A nanobody against a bacterial thioredoxin family protein

The starting design was a 120-residue nanobody (VHH) that sat against its target, a bacterial thioredoxin family protein, using all three CDR loops and part of its framework. Every structure and binding outcome described here was predicted by computation, and none was measured.

Target sequence: MTSSQFVRAVVKDADFHEGVLKAPVPVLVVFRASWNGPCKQLAPVVEKIAEDFRTEVRVVSVDIDDCPETSHRYGVRSVPMAVAFEQGQKTGSHTGLTNRETLLRLMGLG

Starting design: DVQLVESGGGLVQPGGSLRLSCAASGDTSNIEKMGWYRQAPGKQRELVATIISDGSTKYADSVKGRFTISRDNAKNTVYLQMNSLRPEDTAVYYCNAVVLQDPFEAKIYWGQGTLVTVSS

Here is the predicted structure of the unmutated complex.
Amino acid sequence: MTSSQFVRAVVKDADFHEGVLKAPVPVLVVFRASWNGPCKQLAPVVEKIAEDFRTEVRVVSVDIDDCPETSHRYGVRSVPMAVAFEQGQKTGSHTGLTNRETLLRLMGLG
Amino acid sequence: DVQLVESGGGLVQPGGSLRLSCAASGDTSNIEKMGWYRQAPGKQRELVATIISDGSTKYADSVKGRFTISRDNAKNTVYLQMNSLRPEDTAVYYCNAVVLQDPFEAKIYWGQGTLVTVSS
Repeated sequence: MTSSQFVRAVVKDADFHEGVLKAPVPVLVVFRASWNGPCKQLAPVVEKIAEDFRTEVRVVSVDIDDCPETSHRYGVRSVPMAVAFEQGQKTGSHTGLTNRETLLRLMGLG
Repeated sequence: DVQLVESGGGLVQPGGSLRLSCAASGDTSNIEKMGWYRQAPGKQRELVATIISDGSTKYADSVKGRFTISRDNAKNTVYLQMNSLRPEDTAVYYCNAVVLQDPFEAKIYWGQGTLVTVSS
């Protein structure tokens, strides 16, 4: 129901290249599913990071149901999973529900 | 761990029907979602249909009205009834399950796939 103003949703696999790989800033990608409890619990943490660092990084969500090819390509074996990108290249990842501090470290912000 | 085994694929003429089955075994107590995806030669894997634990379903636009997903919770089995099949439905069909195994993450499992060929 509610959409985020600061987190960019990749709604199909074709949108990933433009939204993530061509981004001019580092990107935090969160692979998720809307029906999954841990993903729901992580969402406010991700939203706050996206708001606080909106000029330093791009934060992107990818739904594993809508983007199965992207999810497969990056080896997503569980949700939630956070993956950091810079200049079109993966720079790190974290699997599972986590906190702000861990995500900021993943992105080199903390 | 969870194992998924698909069955029901085969060769069928345009306009025909097939019913795919996918049985889950192993640690199946908290399956949040089961679904069907397909990949045609040279194409990307795409969603066909999903069903989540509350019974809600989702379908690709290309199959709405022709395909029906259903689930037998007692058997941990999901089915895909495919009617009015077309040559463009030719693909390997993969079963998928997402299982909540702890409070921090849900694991994603895939079957090996079953080939569906729609041809005269």

Residues are numbered sequentially along each chain, without an antibody numbering scheme. The binder's E32, K33, I52 and V98 gathered around target W35, and E32 also hydrogen-bonded to target N36. Binder K33 and K58 formed salt bridges with target D65 and D66, respectively. In the framework, Y37 hydrogen-bonded to target D65 and lay against target P68, while Q44 met target E69.

CDR3 ran along the target's loops, with the backbones of binder F104, A106 and I108 hydrogen-bonded to those of target L97, V79 and R77, respectively. Binder L100 rested on target P38, E105 on target S78, and I108 against target I64 and V76 to S78.

Each design was compared with the baseline, the best design up to that point. All edits are to the binder.

Design 1. With V98F, P103F and A106V in CDR3, the modelled interface deteriorated sharply. V98 had rested on target W35, P103 had grazed target P38 and L97, and A106 had bonded to the backbone of target V79. The variant could not be placed reliably. All three side chains grew, so crowding was plausible, but no single edit could be blamed.

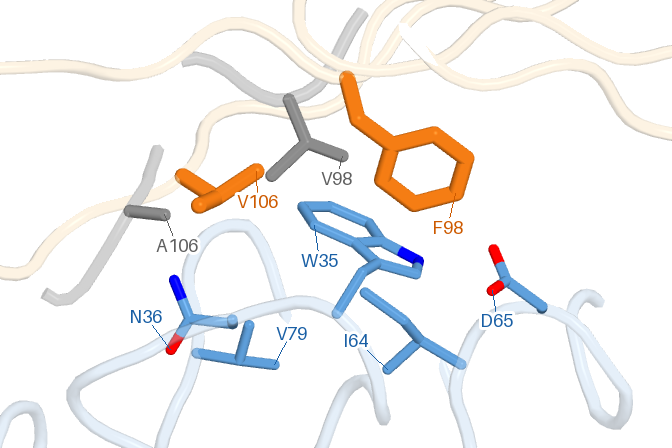
A106V and V98F near target W35, N36 and V79, with old side chains in gray, new ones in orange and target residues in blue. In every panel, a dashed line is a polar contact in that particular model; the discussion ignores those that don't recur across predictions.

Design 2. E32A and K33L in CDR1, combined with F104W in CDR3, caused a large deterioration of the modelled interface. No dependable binding position emerged. The CDR1 edits removed the groups that had bonded to target N36 and D65, while tryptophan put a larger ring where F104 had met target L97. Lost polar bonds or added bulk could each have contributed.

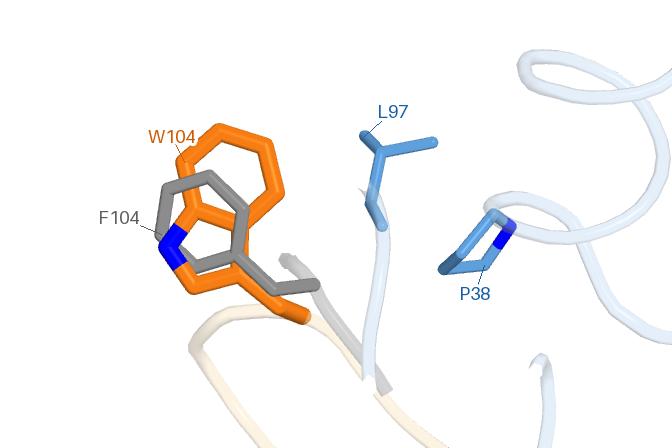
F104W beside target P38 and L97.

Design 3. After the single CDR3 edit L100I, the modelled interface deteriorated. Leucine had lain against target P38, whereas isoleucine kept no consistent contact with the target. The two are equally large and similarly hydrophobic, so shape probably mattered: isoleucine branches closer to the backbone and may not have reached the proline ring as well.

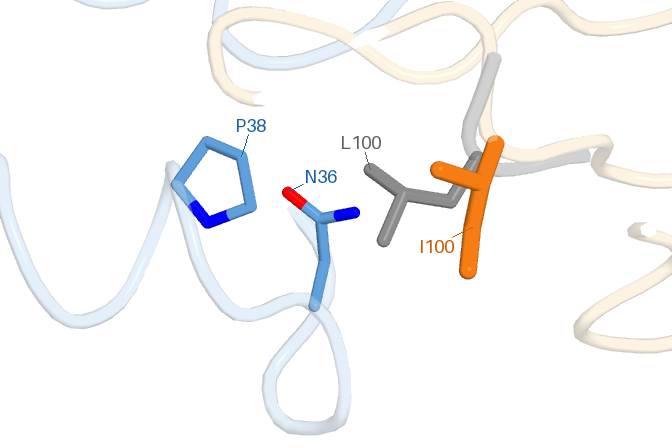
L100I near target N36 and P38.

Design 4. A106D, alone in CDR3, made the modelled interface deteriorate severely. Alanine had shared a backbone hydrogen bond with target V79, and with aspartate the binder had no reliable placement. A residue paired through its backbone lies close to the target, so a larger, charged side chain there may have lacked both room and water.

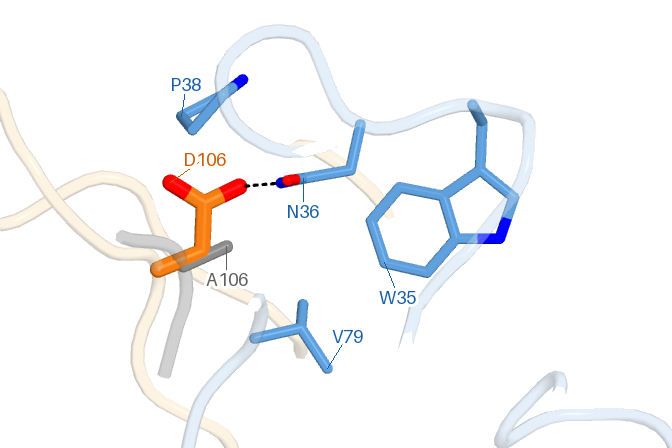
A106D among target W35, N36, P38 and V79.

Design 5. The modelled interface deteriorated greatly with E32H in CDR1 and A106V and K107L in CDR3. E32 had engaged target W35 and N36, A106 had paired with target V79, and K107 had only brushed target R77 and S78. The new complex was too uncertain to read. A106V, shared with design 1, was a suspect, although it was not tested alone.

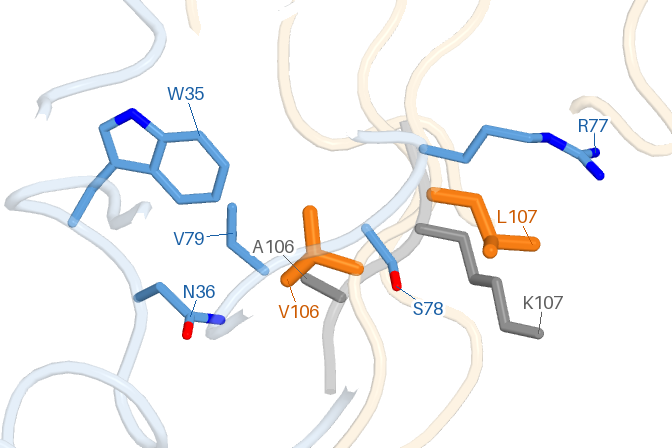
A106V and K107L with target W35, N36 and R77 to V79.

Design 6. Three CDR3 edits, F104P, E105D and K107T, brought a steep deterioration in the modelled interface. F104 had met target L97 through both ring and backbone, E105 had touched target S78, and K107 had been peripheral. No trustworthy arrangement was found. Proline restricts the backbone and lacks an amide hydrogen, so it may have upset the pairing with target L97, though the other edits could also have contributed.

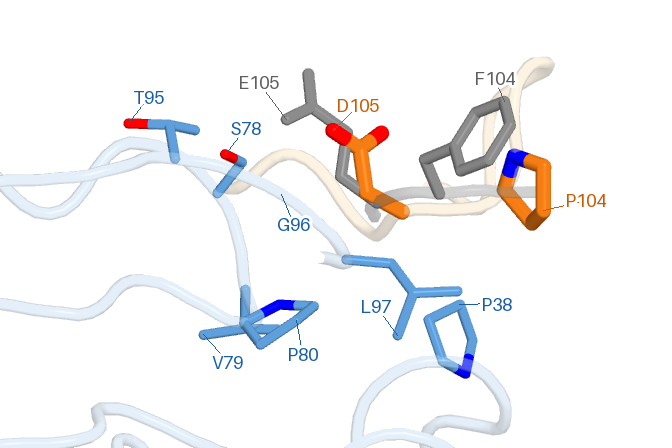
E105D and F104P near target S78, V79, G96 and L97.

Design 7. When I52Y was made in CDR2, the modelled interface deteriorated. Tyrosine kept isoleucine's contact with target W35 and added a hydrogen bond to target D65, so the contacts did not explain the loss. Perhaps the ring fitted awkwardly, or the bond added little at an aspartate already served by binder K33 and Y37.

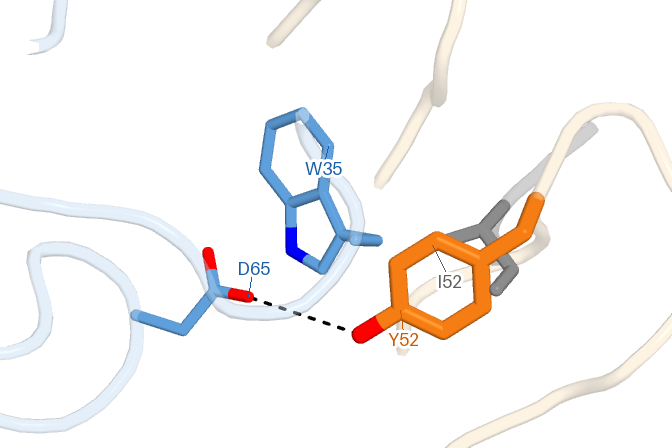
I52Y beside target W35 and D65.

Design 8. L100G, F104Y and I108P, all in CDR3, left a badly deteriorated modelled interface. The binder's position became uncertain. Glycine removed the side chain that had covered target P38, and proline replaced an isoleucine that had fitted against target I64 and bonded to the backbone of target R77. Tyrosine merely added a hydroxyl to the ring beside target L97. The first two changes looked more disruptive, but their effects were not separated.

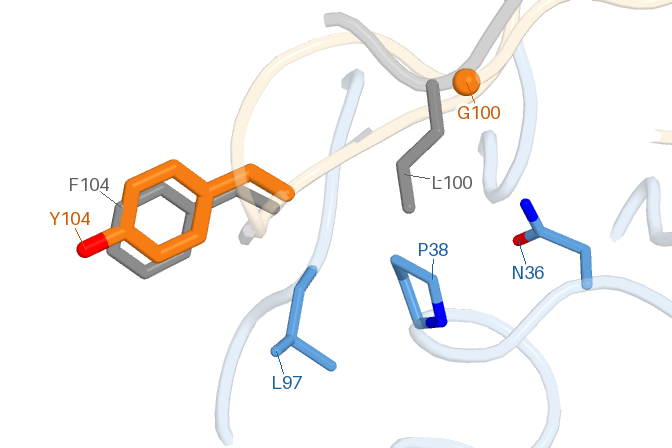
F104Y and L100G near target N36, P38 and L97.

Design 9. With E105L in CDR3, the modelled interface improved. Glutamate had lain against target S78, while leucine made light contact with target P38, S78, V79, P80, T95 and G96. That patch is uncharged and largely nonpolar, so the gain probably came from covering it with a hydrophobic side chain in place of a carboxylate that prefers water. This design became the baseline.

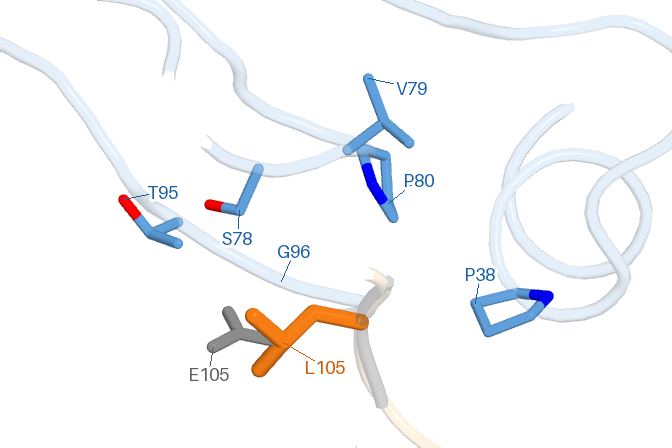
E105L among target P38, S78, V79, P80, T95 and G96.

Design 10. S56G and K58R in CDR2, together with P103R in CDR3, improved the modelled interface. R58 kept the salt bridge to target D66 and also lay against target D65, which framework L47 now touched as well. Position 56 stayed clear of the target, and R103, like the proline, only skimmed target P38 and L97. Arginine's broad charged group plausibly suited the paired aspartates, but the credit belonged to the set. All three edits were carried forward.

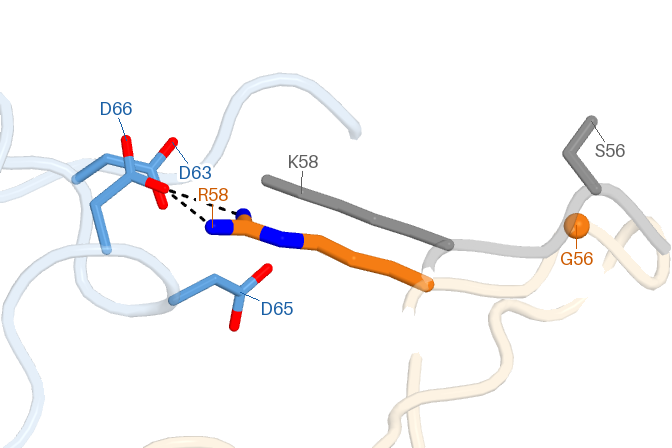
K58R and S56G near target D63, D65 and D66.

Design 11. R58K in CDR2 was combined with D102R and A106V in CDR3, and the modelled interface deteriorated markedly. R58 had engaged target D65 and D66, D102 had grazed target P38, and A106 had paired with target V79. The variant found no convincing position. Lysine at 58 had been workable earlier, which pointed toward the charge reversal at 102 or, once more, the branched valine at 106.

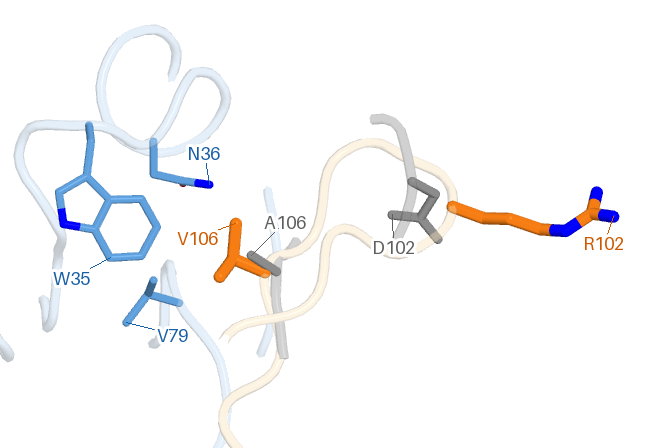
A106V and D102R with target W35, N36 and V79.

Design 12. The modelled interface improved on making I52L in CDR2 and F104Y and A106S in CDR3. L52 still rested on target W35, and Y104 preserved both the side-chain contact and the backbone bond with target L97. S106 kept the backbone bond to target V79 and gained a hydrogen bond to target N36. Serine may have been small enough to fit while offering a useful hydroxyl, although its share of the gain was not isolated. The three edits entered the baseline.

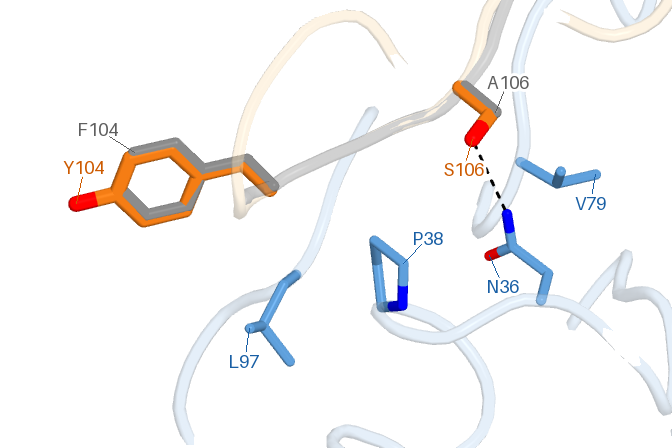
F104Y and A106S with target N36, P38, V79 and L97.

Design 13. A large deterioration of the modelled interface followed K33R in CDR1 with L100I and I108W in CDR3. R33 retained the contact with target W35 and the salt bridge to target D65. W108 kept the contacts of isoleucine and also reached target V79, while I100 lost touch with target P38, as in design 3. That loss probably explained part of the result. The two larger side chains may have added strain, but the contacts did not show it.

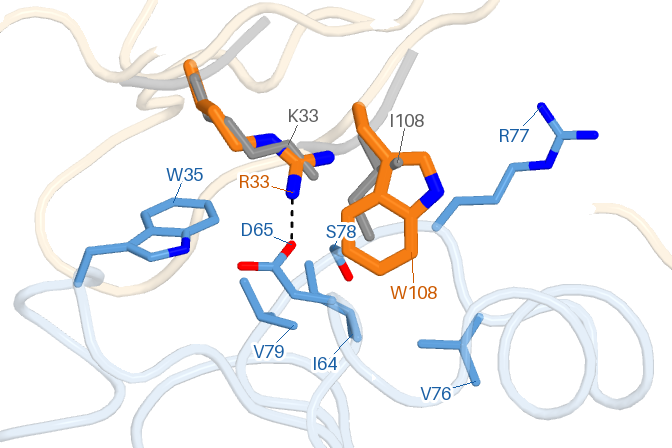
I108W and K33R with target W35, I64, D65 and V76 to V79.

Design 14. Under the lone CDR3 edit D102V, the modelled interface deteriorated. Aspartate had only brushed target P38, and valine made no lasting contact. Elsewhere, binder L105 shifted from target G96 toward S78 and T95, and binder R58 no longer lay against target D65. These changes suggested an indirect role for D102, perhaps in shaping the loop.

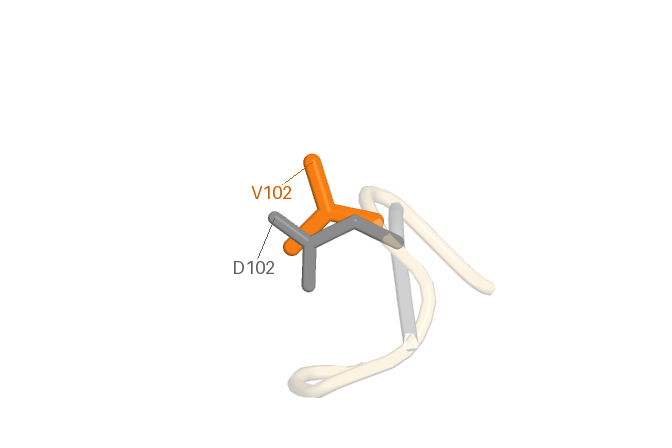
D102V, with no target residue close enough to be drawn.

Design 15. L52W and R58L in CDR2, along with R103Q in CDR3, made the modelled interface deteriorate. W52 still met target W35, and Q103 lightly touched target P38, Q41 and L97. L58, however, gave up arginine's contact with target D65 and its salt bridge to D66. In the framework, L47 lost target D65 and R45 lost a backbone hydrogen bond to target E69. Removing the positive charge was a likely cause, though the bulky ring at 52 may have contributed.

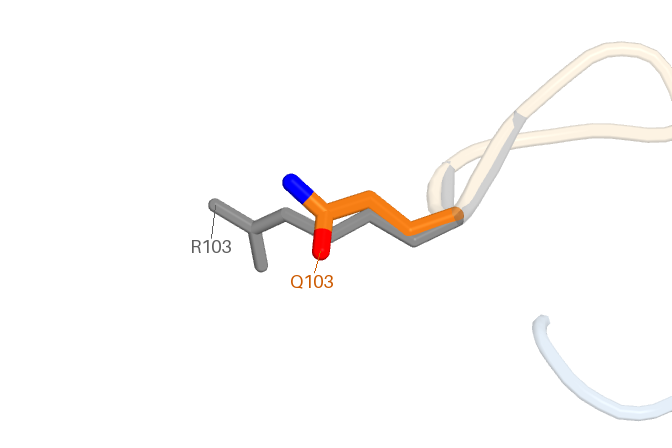
R103Q, with no target residue near enough to appear.

Design 16. With R58E in CDR2 and Y104F and S106N in CDR3, the modelled interface deteriorated heavily. No reliable complex was obtained. Glutamate put a negative charge where arginine had faced target D65 and D66, and asparagine enlarged the residue that had bonded to target N36 and V79. Either seemed a likelier cause than phenylalanine, which had sat comfortably against target L97 in earlier baselines.

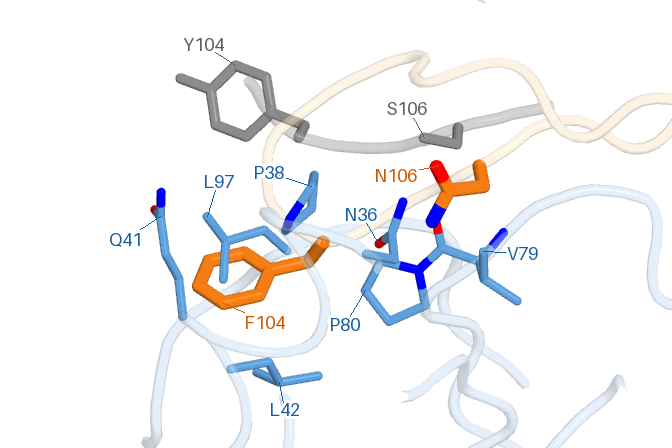
S106N and Y104F, laid onto the earlier design's pose, near target N36, P38, V79 and L97.

The best design overall was design 12, carrying I52L, S56G, K58R, P103R, F104Y, E105L and A106S. Its modelled interface was greatly improved over the start and was predicted with confidence.

Final design: DVQLVESGGGLVQPGGSLRLSCAASGDTSNIEKMGWYRQAPGKQRELVATILSDGGTRYADSVKGRFTISRDNAKNTVYLQMNSLRPEDTAVYYCNAVVLQDRYLSKIYWGQGTLVTVSS

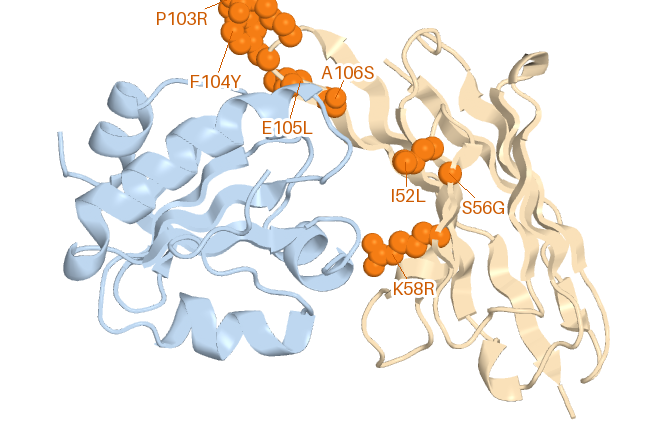
The whole final complex, with the target in pale blue, the binder in pale orange and side chains that differ from the start as orange spheres.

Against this target, the predictions favored a CDR3 whose backbone at 104, 106 and 108 paired with target L97, V79 and R77. The better designs had phenylalanine or tyrosine at 104, alanine or serine at 106, and isoleucine at 108. Leucine was preferred at 100, against target P38, and at 105, over the uncharged patch near target G96. Aspartate did better than valine at 102 despite its slight contact.

Around target W35, the favored designs kept binder E32, K33 and V98, with leucine or isoleucine at 52. Target D65 and D66 were best met by positive side chains, lysine at 33 and arginine or lysine at 58, supported by framework Y37 and L47.

On single-edit evidence, the predictions argued against isoleucine at 100, valine at 102, aspartate at 106 and tyrosine at 52. Combined edits also cast doubt on anything larger than serine at 106, proline at 104 or 108, and the loss of positive charge at 58. Added bulk did not reliably help the modelled interface, even when it brought a new contact.